# Designing a nanobody against a CarD family regulator

The target is a CarD family transcriptional regulator from Neglectibacter timonensis, possibly a single domain of it: MFQLGEHVMHPQQGVCKITDRITMDAREYYVLSPLSDHKLKLYIPILSSKKIGVRVLASEAELRSLYQEAEQADTPWIADRNARFRLYDESVQNGDLLEILKLSKMLHARRKEKLLTGRDKSFLDCVSRCTLSEFNFVCSGIS

The starting nanobody, numbered sequentially along its chain, is: QVQLVESGGGLVQPGRSLRLSCAASGYTVSAVEMAWYRQAPGKQRELVASIKRDGSTNYADSVKGRFTISRDNGKNTVYLQMNSLKPEDTAVYYCNVAGTFYWGQGTQVTVSS

Computed backbone of the complex, before any changes:
């Protein structure tokens, strides 16, 4: 169970703060406020929060290790579009942060070469924003 | 999309100056630690300078007093002012979001007489 004021990771919105816990129509919800947009409120059923992909933030040690592992990994371009898109879906569905980082690295390298499709750009935009949000919040702790 | 584009490299004589720019998009440069690295032929990439979120800076010993890292948050750009250039400063210079795999493409700096 997450507490009021705790920061959590939302798979689409990045780092969020839990601002309230409410009951609507006999169901309990977390109210999340993304750090990226204070005006947005997300109502997440507490019983479904894990299934939706809401999670605790990774530790600084874990994030630094994962980014280093992704940096050292060989991330060759995957030319088969269907194989690439399947990996995008699977990485997010499985919550596989290392795989998400490796795919982000692959796509970032190709973005400079201007080979990305619209689906590649959409995936990169979403996951890079969310993963950088987490890294900056957790690892860049200075007032 | 996260993007870093370096510019300002070139061929210069020893003792001259260059200013490198790193134009960033897809994130805010003041929200992260930004770094300049360089890599000379046959050498490992080395940290040159970094600027933390709070504005504090760090420099490699070989460039202290000659190089200055700074940022312009209005332009979302990080700079490396390189004064009193020496032949040993010859390298490709890279902008990087520190601790991540987000690198620019690099800009060549060549210092020769």
């Amino acid at each position: 169970m997450f507490q009021l004021g705790e920061h959590v990771m939302h798979p689409q919105q990045g780092v969020c703060k839990i601002t309230d816990r409410i009951t609507m129509d006999a169901r309990e919800y977390y109210v999340l406020s993304p750090l990226s947009d204070h005006k947005l409120k997300l109502y997440i059923p507490i019983l479904s929060s894990k299934k939706i992909g809401v999670r605790v933030l990774a530790s600084e040690a874990e994030l630094r290790s994962l980014y280093q592992e992704a940096e050292q990994a060989d991330t060759p371009w995957i030319a088969d579009r269907n194989a690439r898109f399947r990996l995008y879906d699977e990485s997010v569905q499985n919550g596989d942060l290392l795989e998400i980082l490796k795919l982000s690295k692959m796509l970032h390298a190709r973005r400079k070469e201007k080979l990305l499709t619209g689906r590649d750009k959409s995936f990169l935009d979403c996951v890079s924003r969310c993963t950088l949000s987490e890294f900056n919040f957790v690892c860049s702790g200075i007032s | 999309q996260v993007q870093l584009v370096e510019s300002g490299g070139g061929l210069v004589q020893p003792g001259r100056s260059l200013r490198l720019s790193c134009a960033a998009s897809g994130y805010t440069v003041s929200a992260v630690e930004m770094a300049w690295y360089r890599q000379a032929p046959g050498k490992q990439r080395e940290l040159v300078a970094s600027i933390k979120r709070d504005g504090s800076t760090n420099y490699a010993d070989s460039v202290k007093g000659r190089f200055t890292i700074s940022r312009d948050n209005g332009k979302n750009t990080v700079y490396l002012q390189m004064n009193s250039l020496k032949p040993e400063d010859t390298a490709v210079y890279y902008c990087n979001v520190a601790g991540t795999f987000y690198w620019g493409q690099g800009t060549q700096v060549t210092v020769s007489s």

All structures and effects on binding described here come from computation, not experiment.

## The CDR loops and the target's C-terminal half

The first step combines p.Val32Ile in CDR1, p.Arg53Lys in CDR2 and p.Gly99Ala in CDR3. Val32 rests against target Asn136, Arg53 hydrogen-bonds to the backbone of target Ser140, and Gly99 grazes target Tyr67 and Phe135. Applied to the starting design, the set is predicted to disfavor binding strongly and is dropped. No reliable pose emerges, so these chemically modest changes cannot be judged separately.

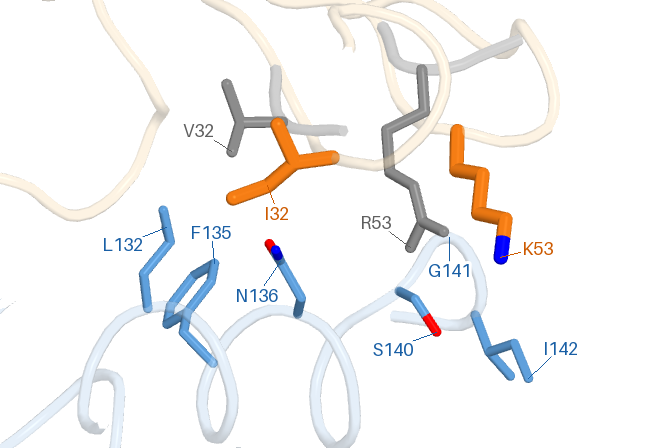
The substitutions p.Arg53Lys and p.Val32Ile near target Asn136 and Ser140, with old side chains gray, new ones orange and target residues blue. These views use one predicted model apiece and draw its polar contacts as dashes; the text goes by what most predictions agree on, which may be fewer bonds.

The next step pairs p.Arg53Lys with p.Gly99Asp and p.Tyr102Arg. Arg53 and Gly99 begin as before, and Tyr102 in CDR3 lies against target His108, Ser128 and Leu132. When these enter the starting design, predicted binding declines sharply, and they are discarded. Again the pose is uncertain. New charges beside aromatic and aliphatic target residues may be costly to shield from water, though the lysine could also contribute.

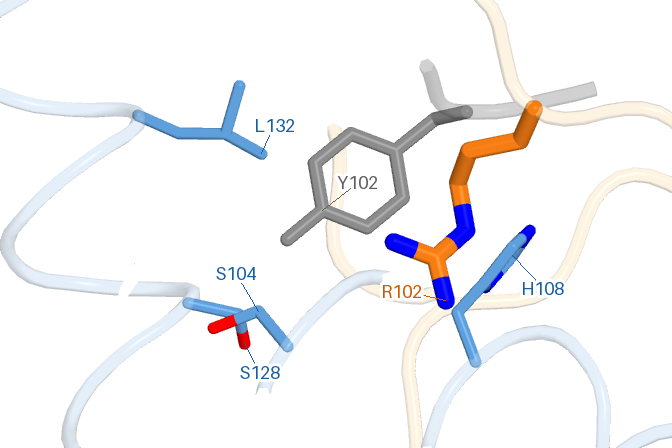
The p.Tyr102Arg variant overlaid on the earlier pose, with target His108, Ser128 and Leu132.

Now p.Val32Thr is tried alone, at the valine touching target Asn136. After this substitution, the nanobody is expected to bind tighter, and the variant becomes the working design. Thr32 keeps the contact, while the nanobody's Tyr27 gains a hydrogen bond to the same asparagine. Threonine is shaped like valine but carries a hydroxyl, which may suit this polar neighbor in the present pose.

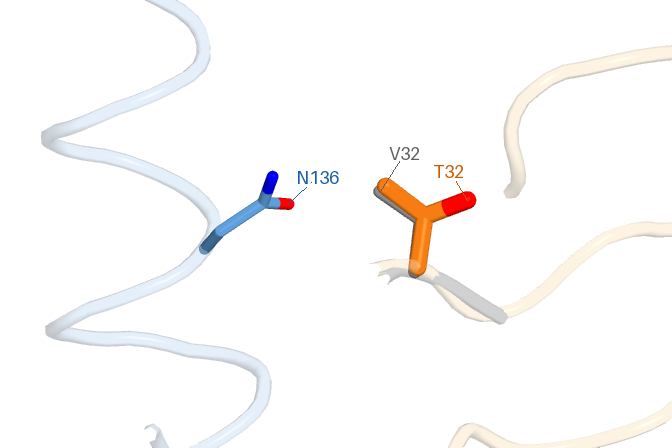
The p.Val32Thr substitution beside target Asn136.

The following step brings together p.Arg53Gln, p.Phe101Ser and p.Tyr102Gln. Arg53 now only brushes target Ser140 and Gly141. Phe101 in CDR3 nestles among target Tyr67, Ala70, Leu101, Ser104 and Lys105, and Tyr102 meets target His108 and Leu132. Following these changes, the modelled complex is far less stable, so the working design stands. The variant cannot be placed with confidence. Losing two adjacent rings plausibly removes much buried surface, but no single substitution is isolated.

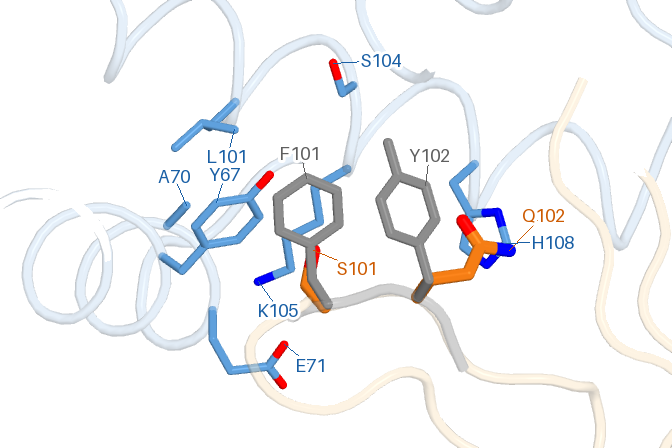
The substitutions p.Phe101Ser and p.Tyr102Gln overlaid on the earlier pose, with target Tyr67, Leu101, Lys105 and His108.

## The surface around target Tyr67 and Phe135

Next comes p.Gly99Phe, at the glycine that scarcely reaches target Tyr67 and Phe135. The variant's predicted engagement with the target intensifies, and it becomes the working design. The new ring settles against target Leu63, Tyr67, Leu101, Thr131 and Phe135, apparently filling a hydrophobic hollow that glycine leaves empty.

The whole pose also shifts. The nanobody's Glu33 forms a salt bridge with target Arg64 and touches target Phe135, while its Lys52 pairs with target Glu60. Tyr27 loses its hydrogen bond, Gln1 leaves target Arg111, and Thr100 no longer leans on target Tyr67. One side chain can thus rearrange contacts well beyond its own.

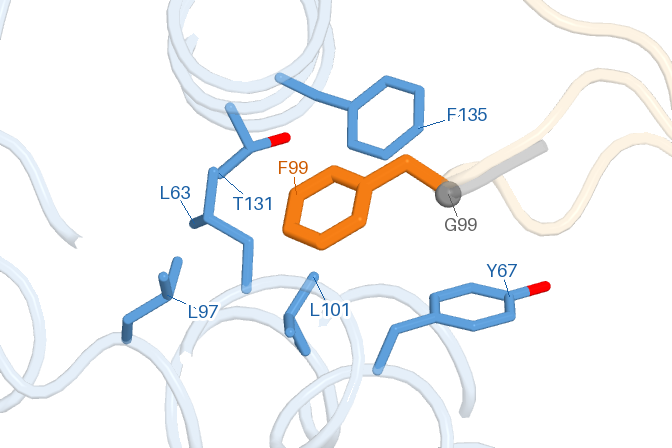
The p.Gly99Phe substitution among target Leu63, Tyr67, Leu101 and Phe135, with the old binder overlaid on the new pose.

The next step combines p.Thr32Val, p.Arg53Gln and p.Ala98Met. Thr32 currently hydrogen-bonds to target Asn136, Arg53 contacts target Ser140, and Ala98 in CDR3 touches target Phe135. Applied to the working design, the set is predicted to favor binding, and all three are carried forward.

The restored Val32 has no steady partner. Gln53 hydrogen-bonds to target Asn136 while staying against Ser140, and Met98 reaches target Tyr67. Phe99 trades target Leu63 and Leu101 for Arg64 and Cys139, and Glu33 slips off target Phe135. Glutamine may take over threonine's polar role while methionine adds nonpolar surface, but the credit belongs to the group. Since p.Arg53Gln also appeared in a rejected set, its company evidently matters.

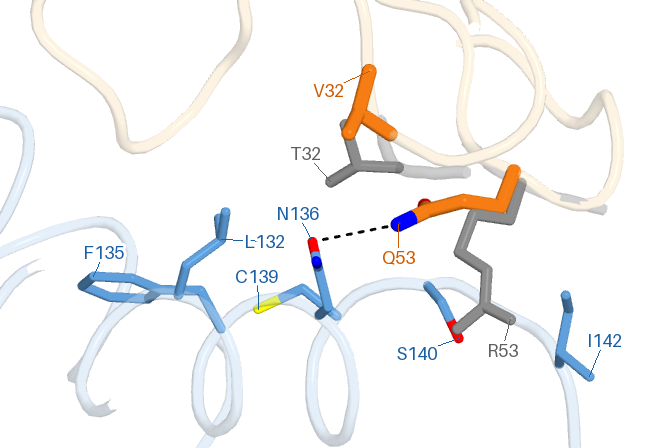
The substitutions p.Arg53Gln and p.Thr32Val near target Asn136 and Ser140.

## Positions 52 and 101 and their neighbors

Consider p.Lys52His in CDR2. The lysine forms a salt bridge with target Glu60 and touches target Ser140, although it also lies near the like charge of target Arg64. When histidine enters the working design, computed binding falls steeply, and lysine is retained. His52 keeps the Ser140 contact and hydrogen-bonds to the backbone of target Cys139, but the salt bridge is gone, and the nanobody's Asp54 leaves target Gly141. A shorter, mostly neutral side chain probably cannot replace the charge pair.

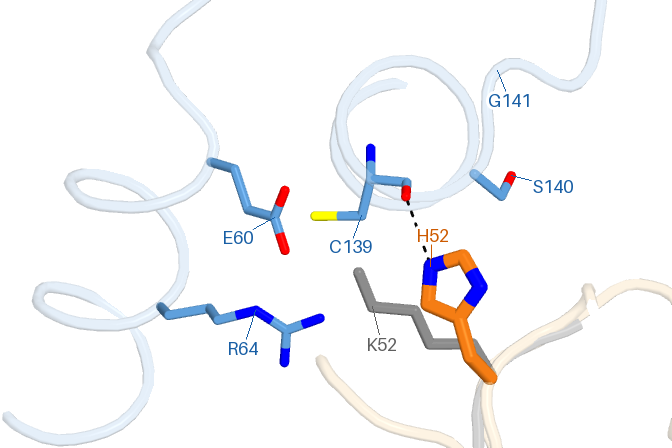
The p.Lys52His substitution with target Glu60, Arg64, Cys139 and Ser140.

In CDR3, p.Phe101Lys replaces the ring lying among target Tyr67, Leu101, Ser104, Lys105 and His108. After this change, the nanobody is expected to bind much more loosely, so it is not kept. There is no dependable pose to inspect. Lysine lacks the ring's broad face and would bring a positive charge near target Lys105, either of which could hurt.

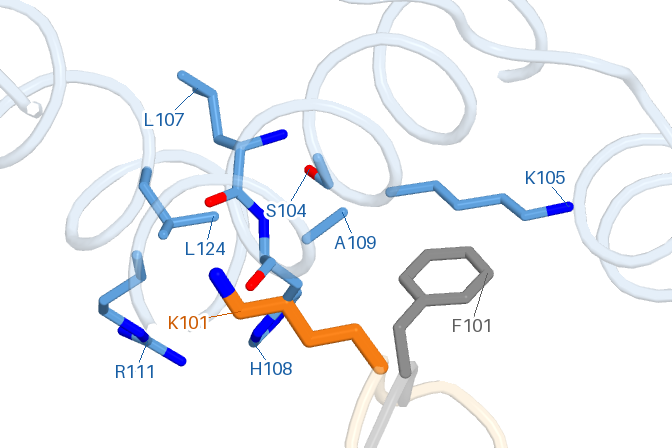
The p.Phe101Lys variant overlaid on the earlier pose, with target Ser104, Lys105 and His108.

Position 52 is next changed by p.Lys52Trp, at the lysine that pairs with target Glu60 and touches Ser140. Following this substitution, the modelled complex is far less stable, and the working design is unchanged. No trustworthy pose is found. Tryptophan's bulk may be awkward, but what it shares with histidine is the absence of a full positive charge, which again points to the salt bridge.

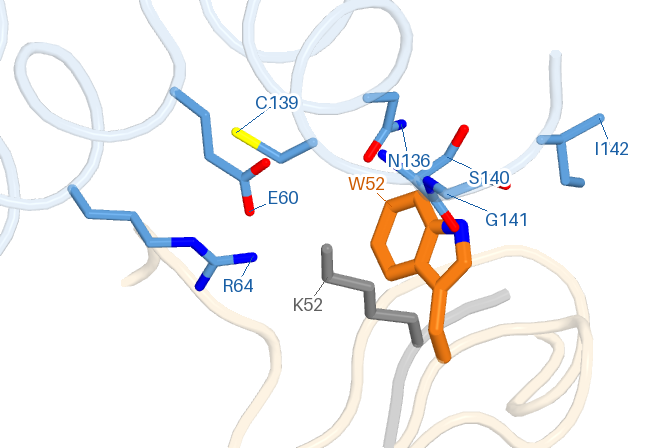
The p.Lys52Trp variant overlaid on the earlier pose, with target Glu60, Arg64 and Ser140.

Now p.Phe101Ser is tried alone, exchanging the ring between target Tyr67, Leu101, Ser104, Lys105 and His108 for a small polar group. The variant's predicted engagement fades markedly, and it is set aside. Ser101 reaches only target His108, and a new backbone hydrogen bond from Phe99 to target Tyr67 does not compensate. Serine adds no charge, so losing the ring appears to be damaging in itself.

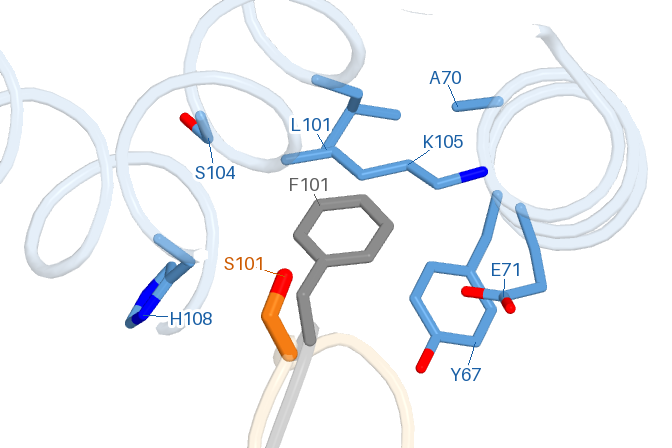
The p.Phe101Ser substitution with target Tyr67, Leu101, Lys105 and His108.

The next step joins p.Tyr27Lys in CDR1 with p.Phe101Val. Tyr27 rests on target Leu132, and Phe101 occupies the same site between target Tyr67 and His108. Applied to the working design, the pair is predicted to disfavor binding heavily and is rejected. The pose is unresolved. Valine may be too small despite being hydrophobic, consistent with the other replacements of Phe101, but the change at position 27 could also be responsible.

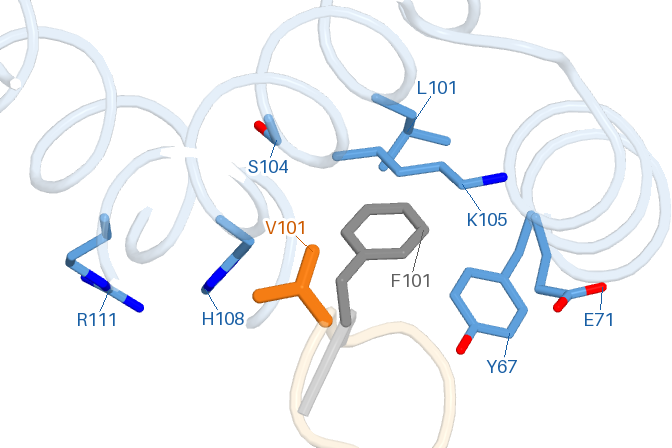
The p.Phe101Val variant overlaid on the earlier pose, with target Tyr67, Leu101, Lys105 and His108.

Next door, p.Tyr102Phe removes the hydroxyl from a residue that lies against target His108 and hydrogen-bonds to target Arg111. When it is introduced, predicted binding holds about steady, and the working design keeps tyrosine. Phe102 preserves the His108 contact without the hydrogen bond, while Phe101 gains contact with target Glu71. The hydroxyl seems to add little, perhaps because water serves it about as well as the target does.

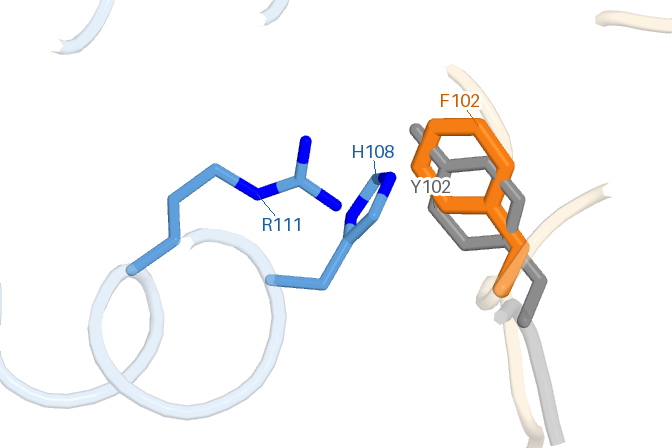
The p.Tyr102Phe substitution beside target His108 and Arg111.

## The target's Leu132 region and C-terminal loop

The following step combines p.Asp54Asn in CDR2 with p.Thr100Leu in CDR3. Asp54 touches target Gly141, while Thr100 contacts target Leu132 and makes a backbone hydrogen bond to target Tyr67. After these substitutions, the nanobody is expected to bind tighter, and both join the working design.

Asn54 adds a hydrogen bond to the backbone of target Gly141, and Leu100 keeps threonine's contacts while extending to target Ser128. Lys52 gains a hydrogen bond to the backbone of target Cys139. Glu33 and Met98 both meet target Phe135, while Phe99 leaves target Arg64 and Cys139. An amide can donate hydrogen bonds where a carboxylate cannot, and leucine suits a leucine neighbor, so either substitution or both may explain the gain.

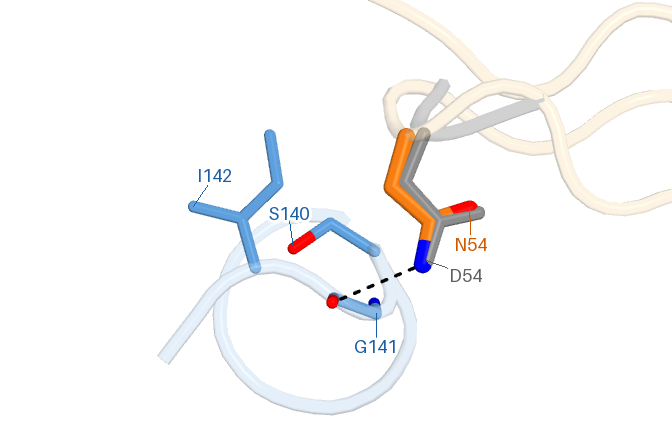
The p.Asp54Asn substitution beside target Ser140, Gly141 and Ile142.

Next are p.Tyr27Ile, p.Val32Gly and p.Met98Leu. Tyr27 lies on target Leu132, Val32 skims target Leu132 and Asn136, and Met98 contacts target Tyr67 and Phe135. Following these changes, the modelled complex is far less stable, and none is adopted.

Ile27 hardly reaches target Leu132, Gly32 only brushes target Asn136, and Leu98 keeps methionine's partners. Lys52 loses its hydrogen bond to target Cys139, while Ala31 gains one through its backbone to target Asn136. These small differences do not fully explain so large a drop. Glycine may loosen CDR1, but that is conjecture.

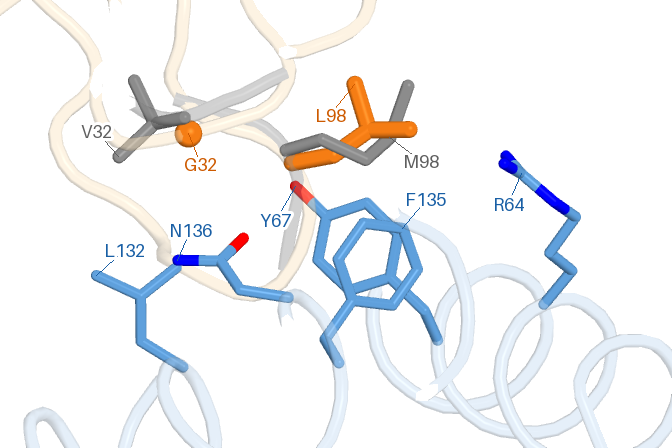
The substitutions p.Met98Leu and p.Val32Gly near target Tyr67, Leu132, Phe135 and Asn136.

Another step combines p.Glu33Arg, p.Gln53Glu and p.Val97Ile. Glu33 in CDR1 pairs with target Arg64 and touches Phe135, Gln53 hydrogen-bonds to target Asn136 beside Ser140, and Val97 in CDR3 grazes target Tyr67 and Leu132. The variant's predicted engagement weakens greatly, and it is dropped. No credible pose results. Arginine would turn the attraction to target Arg64 into repulsion, and glutamate lacks glutamine's hydrogen-bond donor, though neither effect is tested alone.

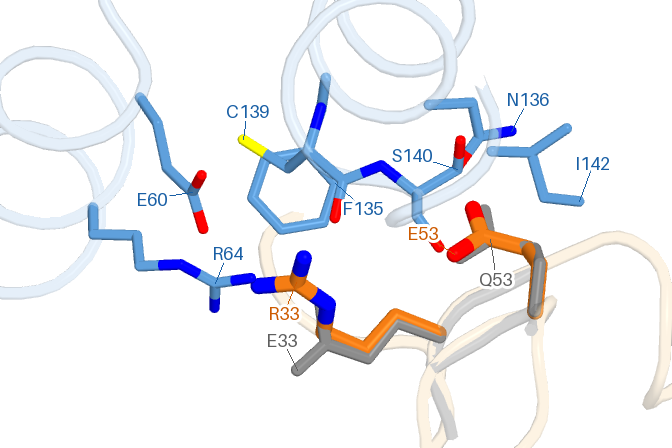
The substitutions p.Gln53Glu and p.Glu33Arg overlaid on the earlier pose, with target Arg64, Asn136 and Ser140.

## The whole interface

The best design overall carries p.Arg53Gln, p.Asp54Asn, p.Ala98Met, p.Gly99Phe and p.Thr100Leu, with position 32 back at valine. It is predicted to bind far better than the starting nanobody, and its interface is modelled with confidence.

Its sequence is: QVQLVESGGGLVQPGRSLRLSCAASGYTVSAVEMAWYRQAPGKQRELVASIKQNGSTNYADSVKGRFTISRDNGKNTVYLQMNSLKPEDTAVYYCNVMFLFYWGQGTQVTVSS

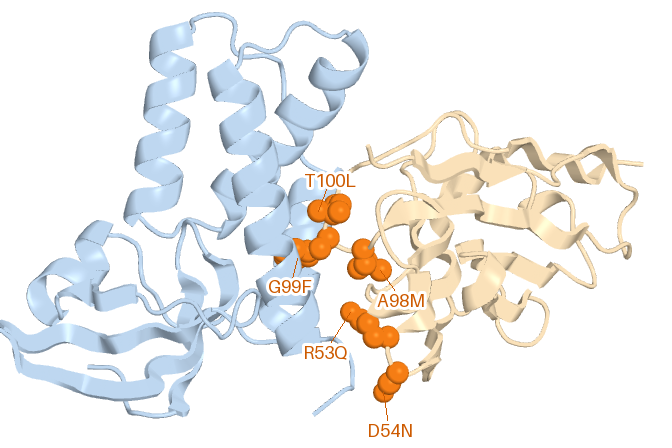
The final complex, with the target pale blue, the nanobody pale orange and side chains that differ from the start as orange spheres.

The predictions favor a hydrophobic CDR3 laid across the target's helices. The clearest evidence is for phenylalanine at position 99, against target Leu63, Tyr67, Leu101, Thr131 and Phe135, and at position 101, between target Tyr67, Leu101, Lys105 and His108. Met98 and Leu100 extend this surface, though each arrived with other substitutions. Position 102 accepts tyrosine or phenylalanine against target His108, and Tyr27 covers target Leu132.

Around this core, the models favor complementary charges and neutral amides. The nanobody's Lys52 pairs with target Glu60, its Glu33 with target Arg64, and its framework Arg45 with target Glu71, which also hydrogen-bonds to framework Trp103. Gln53 and Asn54 bond to target Asn136 and the Gly141 backbone, respectively.

The predictions argue most directly against small or charged replacements for Phe101 and against trading Lys52 for an uncharged ring. On the weaker evidence of combined substitutions, they also discourage reversing the charge at position 33, removing the ring at 27, or placing charges at 99 and 102.